# Design review: a minibinder against a Lacrimispora phosphoenolpyruvate-utilizing domain protein

The target was a phosphoenolpyruvate-utilizing N-terminal domain-containing protein from Lacrimispora sp., possibly just one domain of it.

Target sequence: MMRGTSASAGIGIGKAVVVEETELKIKKETIADPEAEKVRFQAAVKQAIEETEVLAKDLATRVGPKEAEILNGHLLLFSDMFLMGEIENIIAGESVNSEYAIENVCNTYADTFASMGDELMQQRATDMRDIKTRMQKILMGVSSVDIAALPEGSVIVAKDLTPSMTA

Starting minibinder, 86 residues: SKKERLERRFRENLAKELPGYELDVKIEGGRLIAYIRVVTDDGRVFEIEYIKQLPPKILKLEERDLHMAVLFYVFDAVQKVKRAIQ

Predicted structure:
């Protein structure tokens, strides 16, 4: 759902910026060199960590530390060796592209935790889906709008915002 | 027991994320209870109590799902600690 909010106080008059989400198309592909694919995956994880650290700091400064907690949750998941290792094992064991391996692992966790009925677990299922999309965007070279670089007082207009876009 | 193994798992993961903290972790009546004590760099002492009702299914989760579920509660507790000592 579009939120269209400005971080600026006051009247909310500013230059409108339209943010469009690119829909990802993920196909399962067989990879000739799984070790090179693992390296590509590992580089994407490093990039995700670096980007999320910046976004979480910027969001904490601009809005508040509580609002940055979602992104800190993403950092925890990106840094978890068990989760990342599970994805790497699929890449190596099935000789498949990283985008598919990530989708397979993350969707399975998300489905399990969404089914548990607990509010914390339902939020974590959302986090799993969010980190999946963020990793896939990095791997596919899909650019994200750098909201921190927008002129102060900008009004963001988008059909559907993710936490990484609003940071 | 399964409960004791789960308590140890929570404690070990909390200790990994909160090095140097004093931790007392137990599960009573389906609740995760963590008493967390820290002395900050400026010498202040904080005592934080984290209490969370665990979903009934948690003791029946397969290992991969249990690992992630534990991680989620550990993170929730760590965030409460960070907010308290800020």
């Amino acid at each position: 759902m579009m939120r269209g909010t400005s971080a600026s106080a006051g009247i909310g008059i500013g230059k409108a910026v339209v943010v469009e989400e690119t829909e990802l198309k993920i196909k399962k592909e067989t990879i000739a060199d799984p070790e090179a694919e693992k390296v590509r995956f590992q580089a994407a994880v490093k990039q995700a960590i670096e980007e999320t650290e910046v976004l979480a700091k910027d969001l904490a400064t601009r809005v508040g530390p509580k609002e940055a907690e979602i992104l800190n949750g993403h950092l925890l998941l990106f840094s978890d060796m068990f989760l990342m290792g599970e994805i790497e094992n699929i890449i190596a064991g099935e000789s498949v592209n990283s985008e598919y391996a990530i989708e397979n692992v993350c969707n399975t966790y998300a489905d399990t935790f969404a089914s548990m009925g607990d509010e914390l677990m339902q939020q974590r299922a959302t986090d799993m889906r969010d980190i999946k999309t963020r990793m896939q965007k990095i791997l596919m070279g899909v650019s994200s709008v750098d909201i921190a670089a927008l002129p102060e007082g900008s009004v963001i207009v988008a059909k559907d915002l993710t936490p990484s876009m609003t940071a | 027991s399964k409960k004791e193994r789960l308590e140890r798992r929570f404690r070990e993961n909390l200790a990994k994320e909160l090095p140097g903290y004093e931790l007392d972790v137990k599960i009573e009546g389906g609740r995760l209870i963590a008493y967390i004590r820290v002395v900050t760099d400026d010498g202040r002492v904080f005592e934080i109590e984290y209490i969370k009702q665990l979903p009934p299914k948690i003791l029946k989760l397969e290992e991969r799902d249990l690992h992630m579920a534990v991680l989620f509660y550990v993170f929730d507790a760590v965030q409460k600690v960070k907010r308290a000592i800020q």

The target's site was mostly helical. Its nonpolar and aromatic residues included Leu76, Phe82, Tyr109, Phe113, Met116, Leu120 and Met121, accompanied by the acids Glu69, Asp80, Glu86 and Asp118. The binder faced it mainly with helix 3.

All structures and binding changes described here were computed, not measured. Each round tested one change against the incumbent, the best design up to then.

## Round 1: D76L

Swapped into the starting design, D76L in helix 3 impaired predicted binding. Both aspartate and leucine rested against target Leu120, so the added hydrophobicity found no new partner. Binder Tyr73 lost its hydrogen bond to target Asp118, and binder Phe72 left target Met121, which may explain the decline.

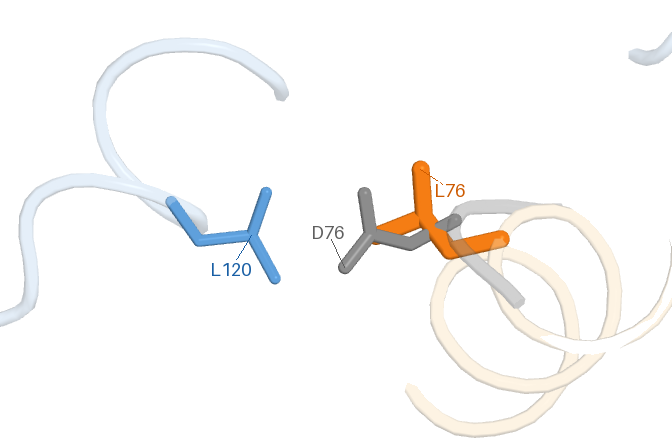
D76L beside target Leu120, with the old side chain gray, the new one orange and the target blue. Here and below, any dashes link polar atoms that lie close in one sampled model; the description keeps to bonds found in a majority of the models.

## Round 2: F75N

With F75N in helix 3, the complex was predicted to be more stable. Phenylalanine had lain across target Asn72, Gly73, Leu76 and Arg124, whereas asparagine touched only Leu76. Binder Gln79 shifted from target Glu69 to Asn72. A small polar residue may have suited this partly polar patch, though the contacts alone did not explain the gain. F75N was carried forward.

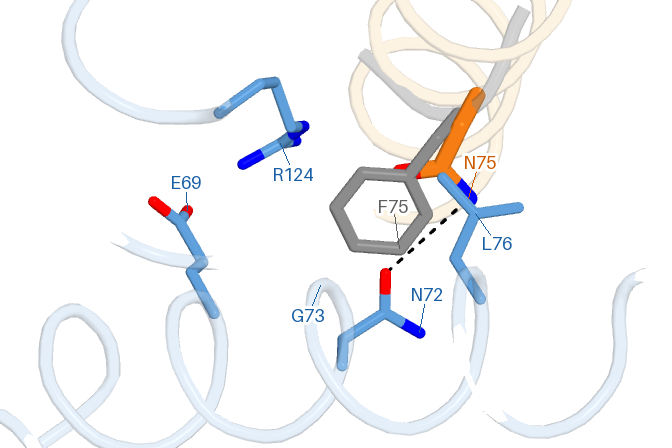
F75N with target Asn72, Gly73, Leu76 and Arg124.

## Round 3: K52R

In the model, K52R in strand 3 left the binder about as good at binding. Lysine had no consistent partner, while arginine formed a salt bridge with target Asp118. The cost of desolvating and ordering the pair may have cancelled its attraction. The incumbent stayed.

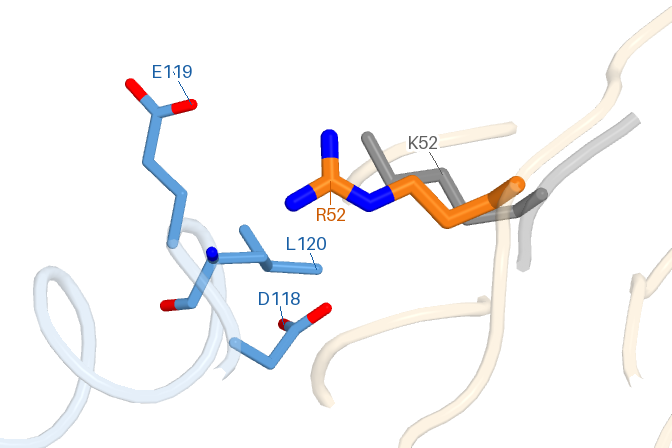
K52R near target Asp118, Glu119 and Leu120.

## Round 4: L71I

The L71I variant was expected to bind about as well as the incumbent. Leucine had reached from helix 3 to target Leu76 and Asp80, but the beta-branched isoleucine only grazed Asp80. That packing seemed dispensable, although Leu71 was retained.

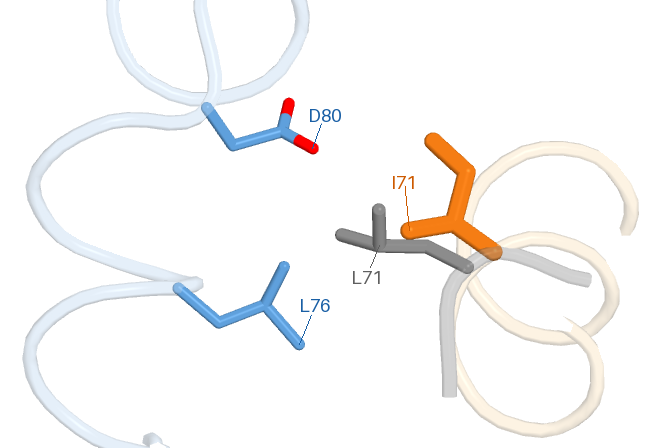
L71I with target Leu76 and Asp80.

## Round 5: P55Q

Introducing P55Q into a binder loop decreased predicted affinity. Proline had touched target Met116 and Asp118; glutamine kept only Met116, and binder Tyr73 lost its hydrogen bond to Asp118. Proline's rigid ring may have helped hold this region in place. The change was dropped.

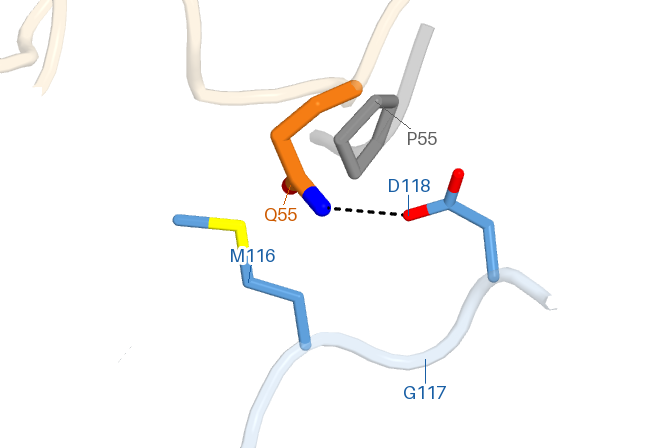
P55Q beside target Met116, Gly117 and Asp118.

## Round 6: D65E

Placed in the incumbent's helix 3, D65E did not appreciably alter predicted binding. The longer acid kept target Thr112 and exchanged target Phe113 for Tyr109, apparently an even trade between aromatic neighbours. The binder kept Asp65.

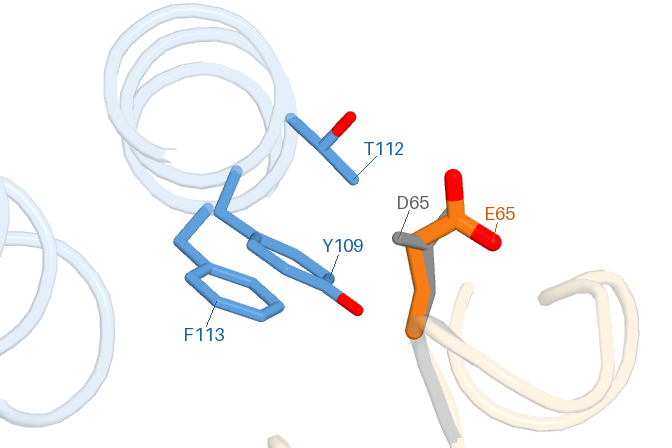
D65E with target Tyr109, Thr112 and Phe113.

## Round 7: H67Y

Once helix 3 acquired H67Y, the modelled complex was far less stable. Like histidine, tyrosine hydrogen-bonded to target Asp80 and touched Phe82, so local contacts did not explain the drop. Binder Arg9 and Asn13 joined that patch, while binder Pro55, Asp65 and Asp76 lost contacts elsewhere. The larger ring may have shifted the binder's seating, and it was not kept.

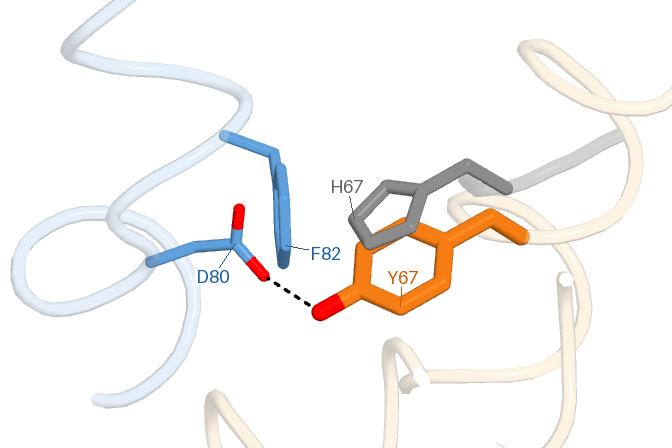
H67Y with target Asp80 and Phe82.

## Round 8: A69P

In the model, A69P appeared to make binding neither better nor worse. Alanine had sat against target Met121, which proline only brushed. Proline usually strains a helix, and binder Arg64 lost its salt bridge to target Glu86. New contacts may have compensated: binder Lys57 hydrogen-bonded to target Ser115, and binder Ile58 met target Met116 and Met121. Alanine stayed in helix 3.

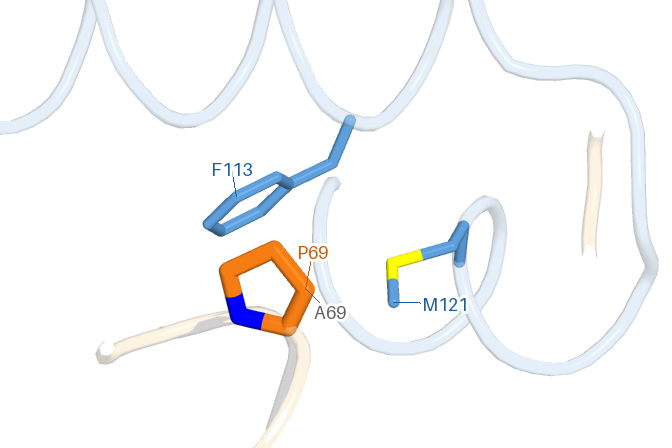
A69P near target Phe113 and Met121.

## Round 9: A69G

The A69G variant was predicted to be much less able to bind. Glycine removed the methyl group that had met target Met121, and binder Phe72 lost target Leu77. Since proline had also loosened the Met121 contact without penalty, glycine's flexibility or the space it left was a likelier cause than that contact alone. The incumbent stood.

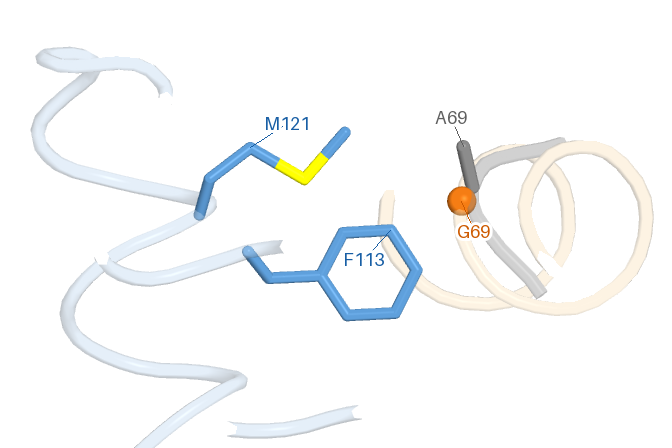
A69G near target Phe113 and Met121.

## Round 10: R64L

Introducing R64L early in helix 3 sharply decreased computed affinity. Arginine had formed a salt bridge with target Glu86 and leaned on Tyr109; leucine merely touched Glu86. Both arginine contacts had also vanished with A69P, so the damage here may have come from setting a nonpolar group against the acid with no compensating contacts. Arg64 was retained.

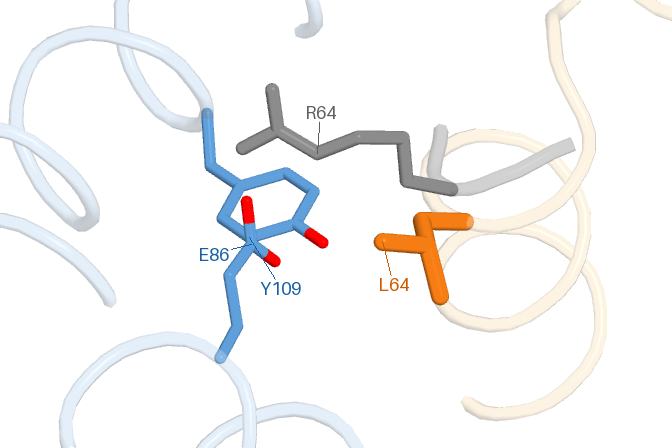
R64L with target Glu86 and Tyr109.

## Round 11: H67R

Swapped into the incumbent, H67R boosted predicted binding. Histidine's hydrogen bond to target Asp80 became a salt bridge, and contact with target Phe82 persisted. A flexible, positively charged side chain plausibly suited this acid and its aromatic neighbour better than either ring had. H67R was carried forward alongside F75N.

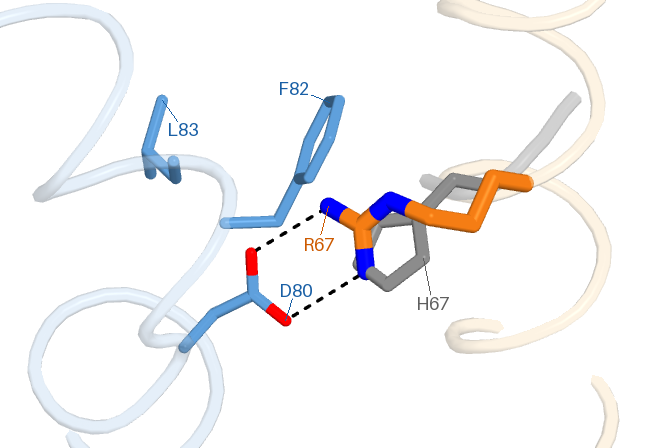
H67R with target Asp80, Phe82 and Leu83.

## Round 12: N75F

With the reversion N75F, the complex was predicted to be far less stable. Phenylalanine added target Asn72 and Gly73 to asparagine's Leu76 contact, but binder Pro55 and Leu61 both left target Met116. Accommodating the ring may have pulled these distant loop residues away. The result agreed with round 2, and Asn75 stayed.

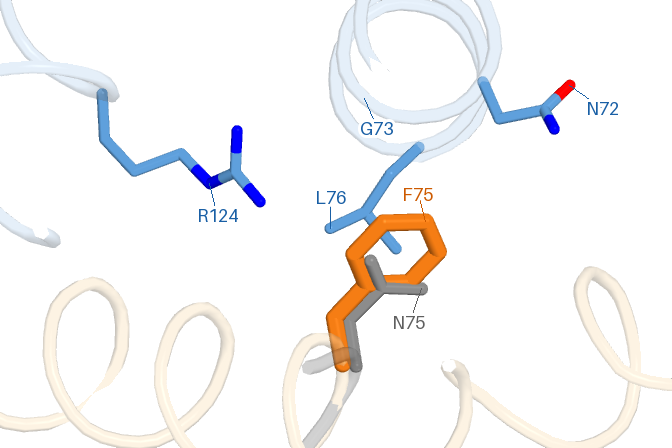
N75F with target Asn72, Gly73, Leu76 and Arg124.

## Round 13: F72M

In the model, F72M in the middle of helix 3 left the binder worse at binding. Methionine preserved contacts with target Phe113, Met121 and Arg124 but lost Leu77, which binder Met68 picked up. A flexible chain probably filled this largely nonpolar pocket less well than the ring, and Phe72 was kept.

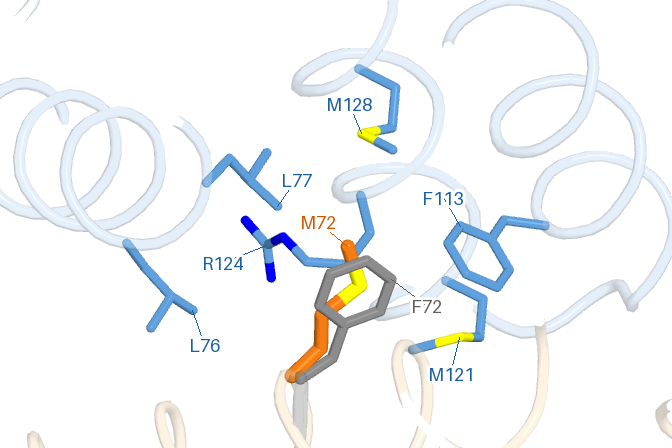
F72M among target Leu77, Phe113, Met121 and Arg124.

## Round 14: M68L

The M68L variant, also in helix 3, was expected to be about as able to bind. Leucine held target Tyr109 and Phe113 but lost Leu83, while binder Asn75 gained a hydrogen bond to target Asn72. Either hydrophobic side chain seemed adequate against the aromatics. The incumbent was unchanged.

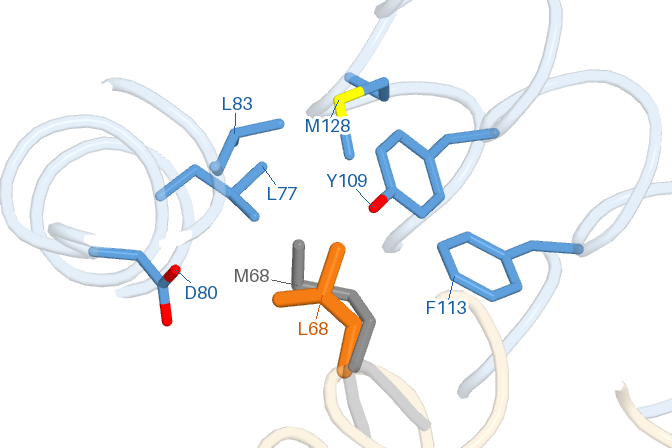
M68L among target Leu83, Tyr109 and Phe113.

## Round 15: L61P

Introducing L61P into the loop before helix 3 greatly decreased predicted affinity. Leucine had rested on target Met116, whereas proline made no lasting contact. Binder Lys57 and Ile58 reached Met116 instead without rescuing the design, suggesting that proline's backbone restriction also mattered. The change was discarded.

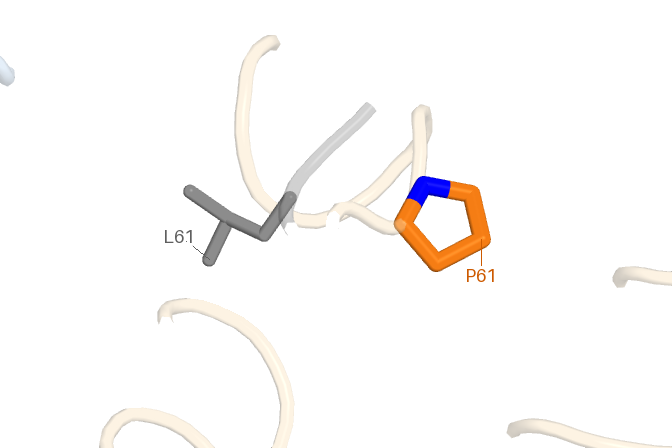
L61P, with the old binder superimposed on the new pose.

## Round 16: F72Y

Placed in the incumbent, F72Y severely impaired modelled binding. Tyrosine kept target Arg124 but lost Leu77, Phe113 and Met121. Its hydroxyl was probably too costly to bury there, or too bulky, displacing the ring. The binder kept Phe72.

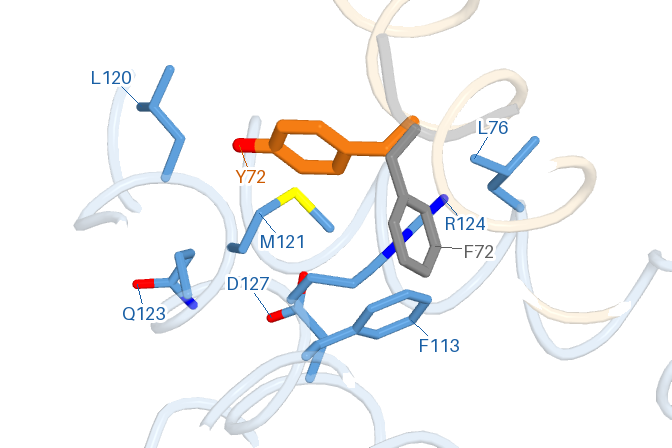
F72Y near target Phe113, Met121, Arg124 and Asp127.

## Round 17: R83K

With R83K near the end of helix 3, the computed complex was about as stable as before. Arginine's salt bridge to target Glu69 disappeared and lysine found no regular partner, suggesting that this peripheral pair contributed little. Arg83 remained.

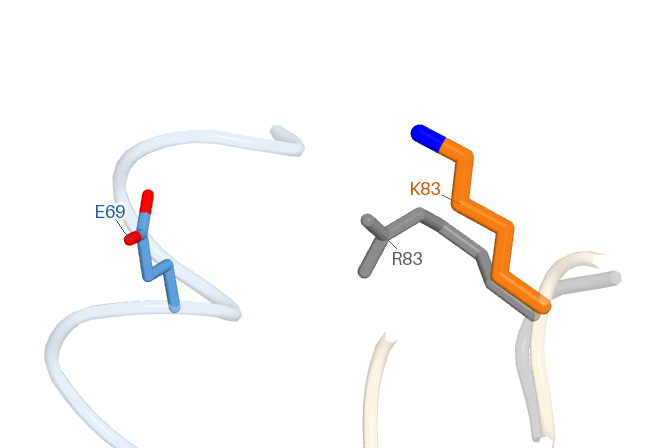
R83K near target Glu69.

## Round 18: R67Q

In the model, R67Q left the binder worse at binding. Glutamine still touched target Phe82 but, being neutral, could not keep the salt bridge to Asp80. This supported a role for charge, although binder Leu71 and Phe72 also lost packing. The change was not adopted.

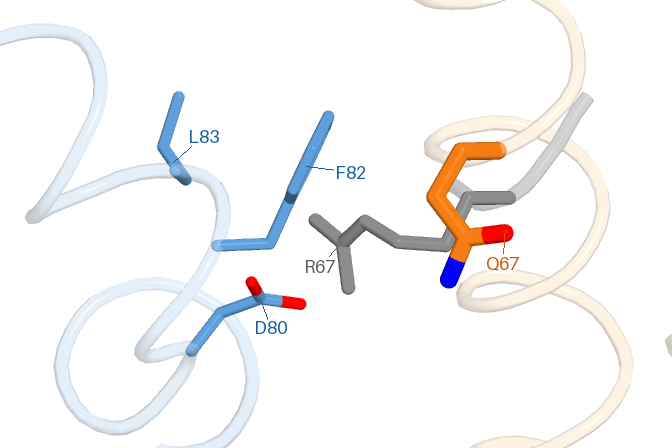
R67Q with target Asp80, Phe82 and Leu83.

## The final design: F75N and H67R

The best design combined F75N and H67R. It was predicted to bind far better than the start, and its interface was modelled with confidence.

Final sequence: SKKERLERRFRENLAKELPGYELDVKIEGGRLIAYIRVVTDDGRVFEIEYIKQLPPKILKLEERDLRMAVLFYVNDAVQKVKRAIQ

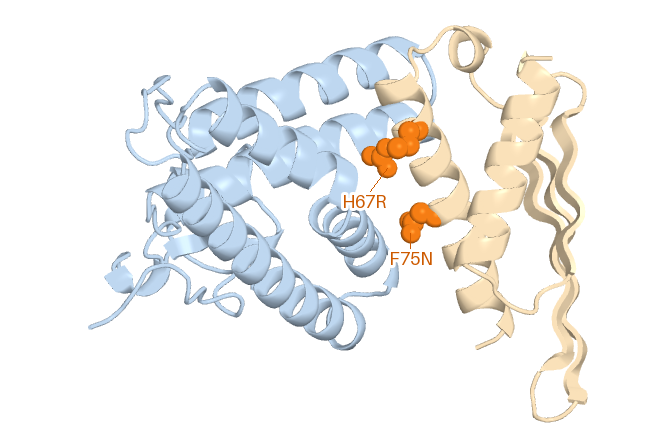
The final complex, with the target pale blue, the binder pale orange and the F75N and H67R side chains as orange spheres.

## What this target wants from a binder

The predictions favored a helix with a nonpolar centre. Phenylalanine at binder position 72, against target Leu77, Phe113, Met121 and Arg124, outperformed methionine and especially tyrosine. Methionine or leucine served at 68, and alanine or proline at 69. They also favored arginines at binder positions 64 and 67, facing target Glu86 and Asp80, whereas salt bridges from positions 52 and 83 made little difference.

Around that centre, the models preferred binder Pro55 and Leu61 against target Met116, small polar Asn75, and Asp76 over leucine. The hydrogen bond from binder Tyr73 to target Asp118 looked worth preserving, though it was never tested directly. The binder substitutions most clearly predicted to be worth avoiding were proline at 61, leucine at 64, tyrosine at 67 or 72, glycine at 69 and phenylalanine at 75.